Antibody substitutions against a stress-response A/B barrel protein

How does an antibody cover a surface where valines and isoleucines lie among lysines, histidines and acidic residues? Burying nonpolar groups is favorable, but polar neighbors that lose their water need new partners. This site, on a stress-response A/B barrel domain-containing protein from leotiomyceta, poses that problem.

Target sequence: MSDIEHIVLWPFKNTSDLEFAAQAIKSTVGKARHDGEPYVLSVKCGTTRPSPPVRSRGFNLASIIRFRTDDDRSYFVKEDPAHKELVGLVKDKLASDILVLDFIDGAVEHIPTTAC

Starting antibody Fv: VH: EVQLVQSGAEVKKPGSSVKVSCKASGYTFIYSVMHWVRQAPGQGLEWIGEIEPGGGVRNYNQKFKDRATLTVDKSTSTAYMELSSLRSEDTAVYYCAQESQLFAFGGLLGIWGQGTLVTVSS VL: DIQMTQSPSSVSASVGDRVTITCKASQGISAQLAWYQQKPGKSPKLLIYAVGFLMSGVPSRFSDSGSGTDFTLTISSLQPEDFATYFCQQTYDDHPTFGGGTKVEIK

None of these binders has been made or tested, so all structures and binding outcomes are predictions. Numbering is sequential along each chain. Antibody residues are marked heavy or light, and all others belong to the target. Each variant is built on the running best, initially the starting antibody.

Variant 1. Heavy F103 packs against W10, V87, V90, K91, L94 and I98, and its backbone hydrogen-bonds to H83. Light F53 covers K84, V87 and K91, while heavy G55 has no steady contact. Does heavy G55D/F103T with light F53L hold the target more firmly?

Result: No, far less firmly by prediction. No reliable bound arrangement emerges, and the three effects cannot be separated.

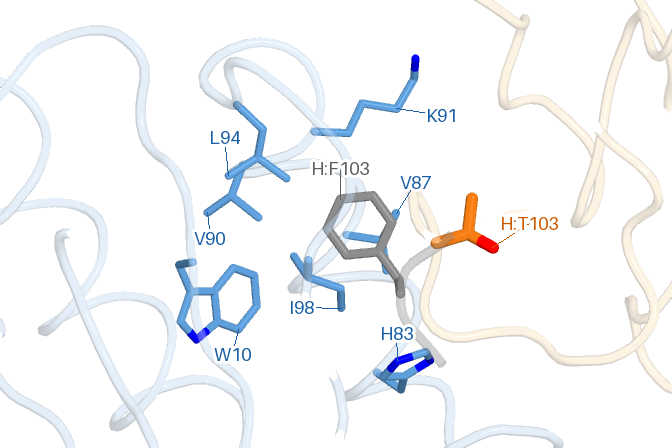
Heavy F103T is laid onto the earlier pose near W10, V87 and I98, with the old side chain gray, the new one orange and target residues blue. Here and below, any dashes link polar atoms that lie close in one sampled model; the text goes by what most predictions agree on, which may be fewer bonds.

Variant 2. Heavy S100 grazes D97, heavy F103 occupies the patch around W10, and heavy A104 meets V77 and V100. What is the expected outcome of heavy S100Y/F103V/A104V?

Result: Probably greatly diminished binding. The complex is too uncertain for contacts to explain why.

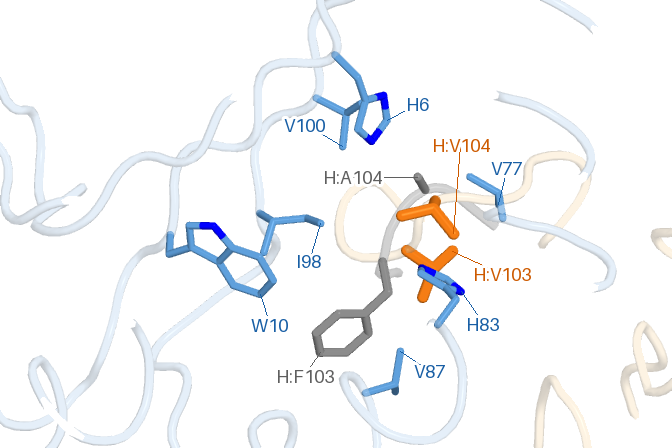
Heavy F103V/A104V is laid onto the earlier pose near W10, V77 and V100.

Variant 3. Light L54 hydrogen-bonds through its backbone to K91, which heavy F103 also touches. Does binding get worse or better with heavy F103T and light L54R?

Result: Much worse, most likely, with no dependable pose. An arginine near K91 might be repelled, but neither substitution is isolated here.

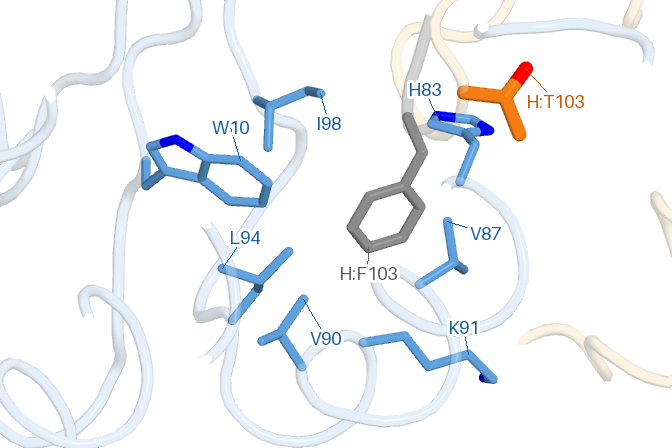
Heavy F103T is laid onto the earlier pose near V87, K91 and L94.

Variant 4. Heavy A104, in CDR-H3, rests against V77 and V100, and light D93 brushes K78. Is it true that heavy A104D with light D93E binds more poorly?

Result: No, it is predicted to bind more strongly and becomes the running best. Heavy D104 keeps both valine contacts and hydrogen-bonds to H6 and H83, while heavy F103 loses its bond to H83. Histidines can donate hydrogen bonds to a carboxylate, which plausibly explains the gain. Light E93 makes no steady contact, though a contribution cannot be excluded.

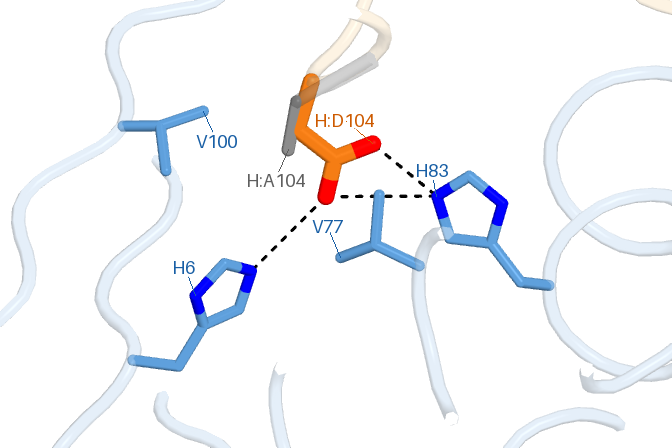
Heavy A104D is shown with H6, V77, H83 and V100.

Variant 5. Heavy F103 still lies against W10, V87, V90, K91, L94 and I98. In which direction does heavy F103T alone move binding?

Result: Upward. Predicted binding improves, and the substitution is kept. Threonine touches only V87, but heavy Q101 gains a backbone-to-backbone hydrogen bond with I98 and packing against V100. Heavy F105 shifts from H83 and V87 to V77, and light Q32 loses its bond to K78. The smaller residue may let the loop settle against the target's strand. Variants 1 and 3 carry other substitutions and lack heavy D104, and either difference could explain their losses.

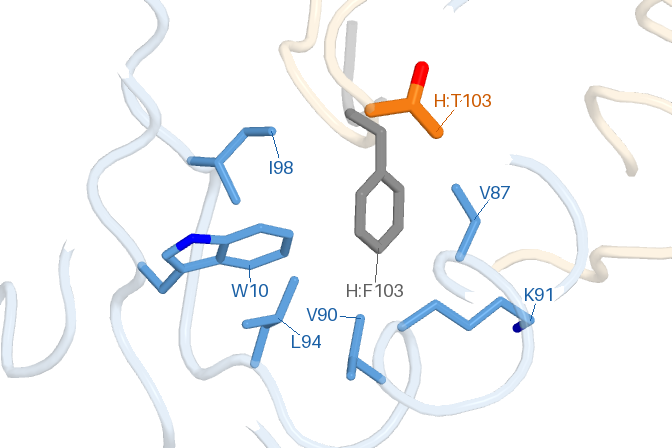
Heavy F103T is shown with W10, V87 and I98.

Variant 6. Light A31 grazes K84, framework residue light Y49 grazes K91, and light F53 spans K84, V87, G88 and K91. Does light A31R/Y49K/F53A lose or gain affinity?

Result: It loses much of its predicted affinity and has no trustworthy pose. Adding positive charges beside lysines and removing a ring from the helix could both hurt.

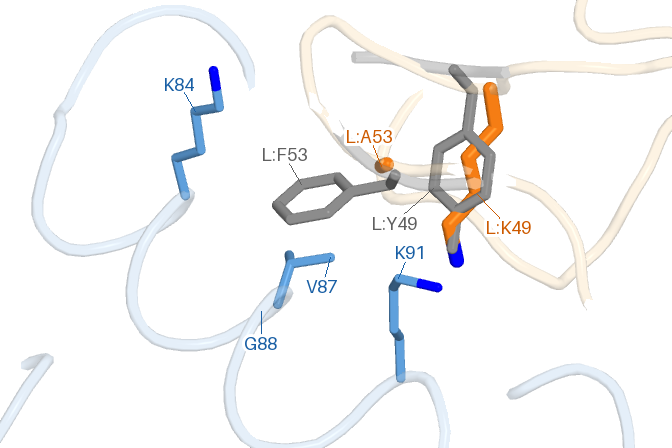
Light Y49K/F53A is laid onto the earlier pose near K84, V87 and K91.

Variant 7. Heavy R58 hydrogen-bonds to T114 and touches A115, light Q32 meets K78, and light F53 covers the helix from K84 to K91. Does heavy R58T with light Q32N/F53L hold the target more firmly?

Result: No, less firmly, as modelled. Heavy T58 loses steady contact, and light L53 reaches only V87 and K91. Light N32 gains a bond to the K78 backbone as light S30 loses one. Reduced coverage may account for the decline.

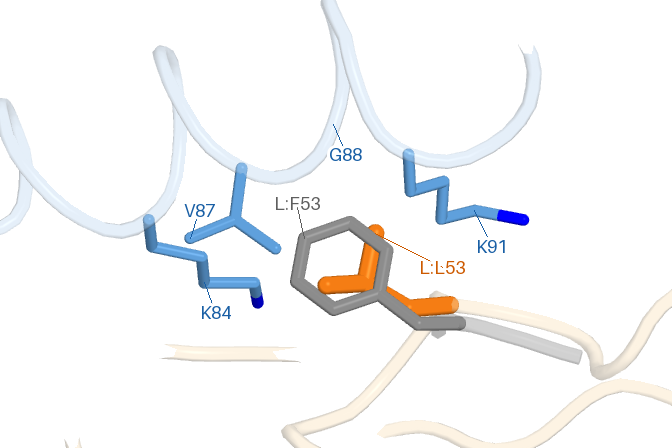
Light F53L is shown with K84, V87, G88 and K91.

Variant 8. Heavy R58 bonds to T114, heavy D104 bonds to H6 and H83, and light F53 lies along the helix. What is the expected outcome of heavy R58G/D104L with light F53Y?

Result: Probably sharply diminished binding, without a reliable pose. Leucine's side chain cannot hydrogen-bond to the histidines, making it a plausible but unproven cause.

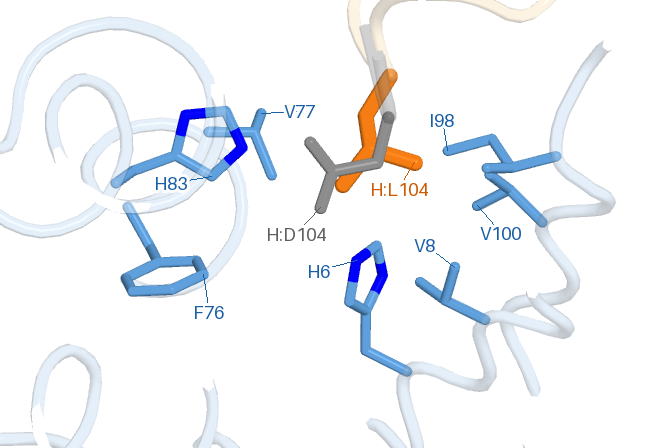
Heavy D104L is laid onto the earlier pose near H6, V77 and H83.

Variant 9. Heavy D104 links the histidines, light F53 covers V87 and its neighbors, and light Y92 hydrogen-bonds to K78 and E79. Does binding get worse or better with heavy D104N and light F53L/Y92R?

Result: Far worse, most likely. No dependable contacts show why, though losing a carboxylate and two rings may weaken several anchors at once.

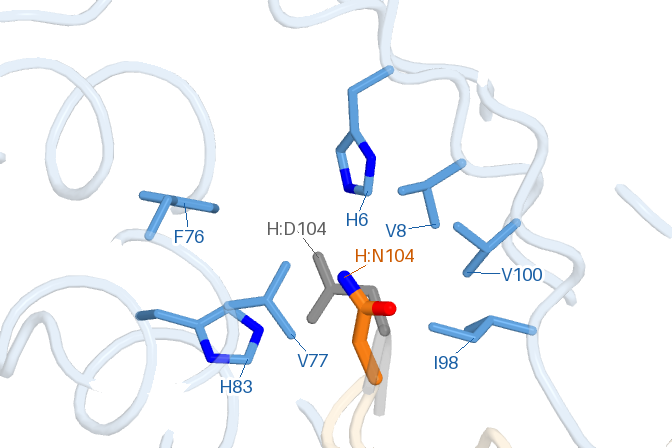
Heavy D104N is shown with H6, H83 and V100.

Variant 10. Heavy G55 and heavy L102 only brush T113 and D97, respectively, while light F53 contacts K84, V87, G88 and K91. Is it true that heavy G55H/L102I with light F53Y binds more poorly?

Result: No, computed binding is stronger, and this becomes the running best. Light Y53 keeps the ring's packing and adds hydrogen bonds to the backbone of K84 and G88, while light A31 settles against K84. Heavy H55 and heavy I102 make little or no contact, so the new hydroxyl is the likeliest contributor, though it is not tested alone.

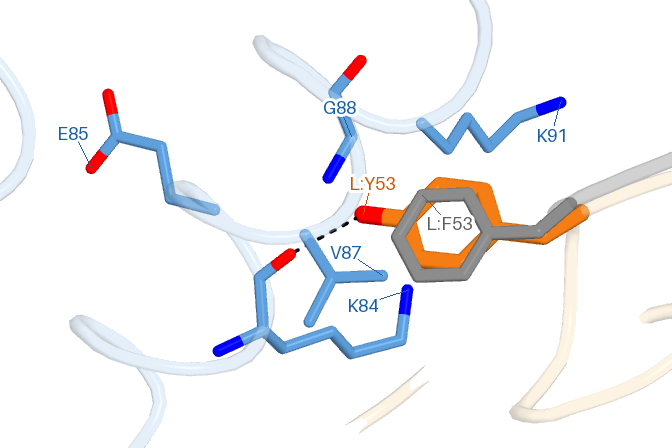
Light F53Y is shown with K84, V87, G88 and K91.

Variant 11. Heavy D104 bonds to both histidines, heavy F105 rests on V77, and light Y49 skims V87 and K91. In which direction does heavy D104Y/F105L with light Y49P move binding?

Result: Steeply downward by prediction, with no reliable placement. Tyrosine may crowd the histidines, and proline may distort the framework next to CDR-L2.

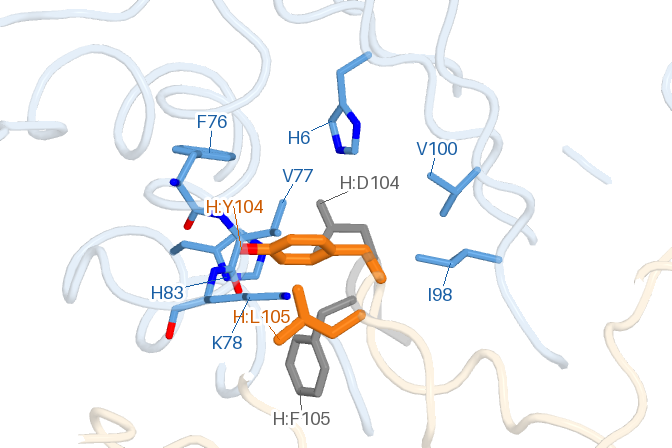
Heavy D104Y/F105L is laid onto the earlier pose near H6, V77 and H83.

Variant 12. Light S30 bonds to the K78 backbone and touches E79, the light A50 backbone bonds to K84, and light Y53 bonds to K84 and G88. Does light S30E/A50L/Y53N lose or gain affinity?

Result: It is expected to lose a great deal. Light E30 sits close to E79, light L50 packs against K84 and V87 without the former hydrogen bond, and light N53 touches only K91. Charge repulsion and lost bonds probably outweigh the new packing.

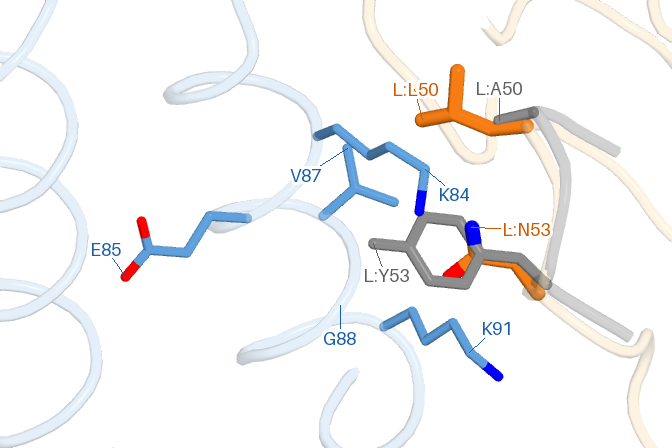
Light A50L/Y53N is shown with K84, V87 and K91.

Variant 13. Heavy V57 grazes I111, and heavy T103 touches V87. Does heavy V57K/T103W hold the target more firmly?

Result: No, far less firmly by prediction. Heavy W103 reaches W10, V87, V90 and K91, but light L54 loses its bond to K91, and heavy K57 has no steady partner. In line with variant 5, a bulky ring may disturb neighboring interactions despite touching more of the target.

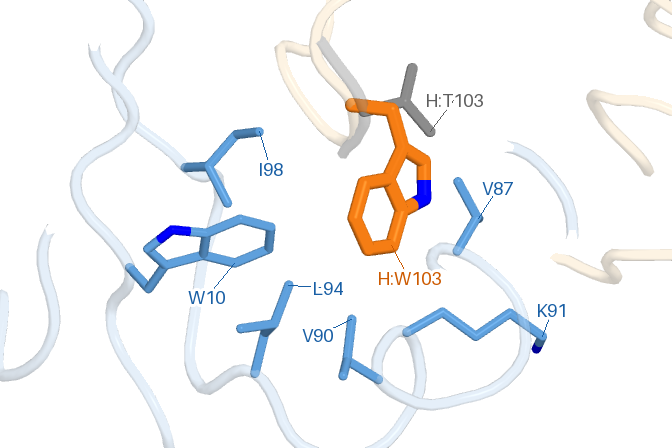
Heavy T103W is shown with W10, V87, V90 and K91.

Variant 14. Heavy D104 bonds to H6 and H83, and light Y53 both packs against and bonds to the helix. What is the expected outcome of heavy D104E with light Y53L?

Result: Probably diminished binding. Heavy E104 keeps both histidine bonds and also reaches V8, whereas light L53 retains only packing against V87 and K91. Light S30 loses its bond to K78, and light A31 its packing against K84. Removing the tyrosine seems the likelier cause, although the longer acid may share responsibility.

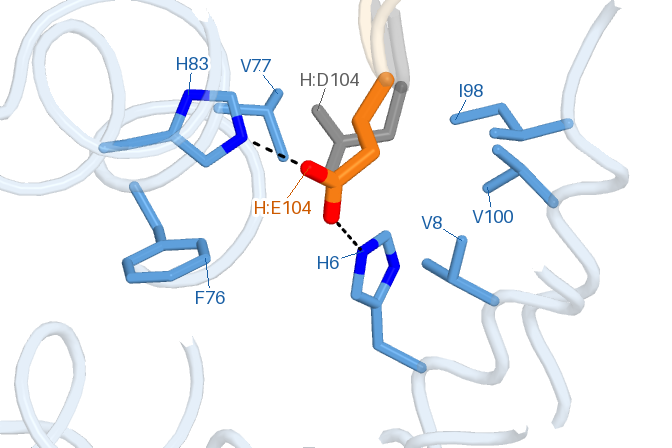
Heavy D104E is shown with H6, V8 and H83.

The overall best is variant 10, predicted to bind far better than the start. It carries heavy G55H/L102I/F103T/A104D and light F53Y/D93E.

Final sequence: VH: EVQLVQSGAEVKKPGSSVKVSCKASGYTFIYSVMHWVRQAPGQGLEWIGEIEPGHGVRNYNQKFKDRATLTVDKSTSTAYMELSSLRSEDTAVYYCAQESQITDFGGLLGIWGQGTLVTVSS VL: DIQMTQSPSSVSASVGDRVTITCKASQGISAQLAWYQQKPGKSPKLLIYAVGYLMSGVPSRFSDSGSGTDFTLTISSLQPEDFATYFCQQTYEDHPTFGGGTKVEIK

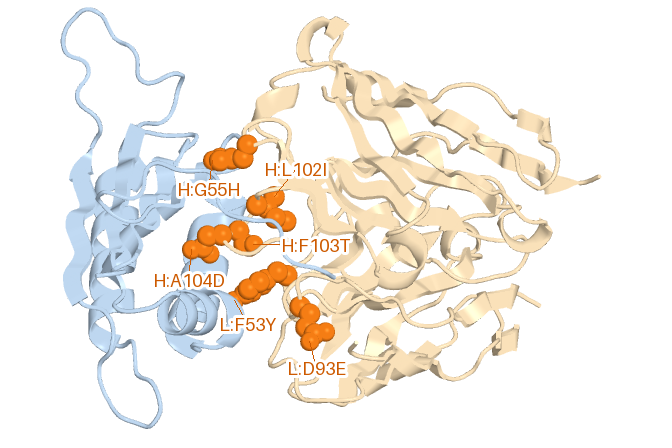
The final complex shows the target in pale blue and the antibody in pale orange, with side chains that differ from the start as orange spheres.

What does this target want from a binder? In CDR-H3, the predictions favor aspartate at heavy 104, paired with H6 and H83. Beside it they favor a small threonine at heavy 103, with the heavy Q101 backbone bonded to I98. At light 53 they favor tyrosine, whose ring covers the helix while its hydroxyl reaches the backbone. Supporting hydrogen bonds run from the backbones of light A50, V51 and L54 to target K84 and K91, and from light S30, Q32 and Y92 to target K78 and E79.

The predictions disfavor large rings at heavy 103 once the aspartate is present, neutral replacements at heavy 104, nonaromatic residues at light 53, and like charges near E79, K84 or K91. Most of these preferences are inferred from combined substitutions, since only heavy F103T is tested alone.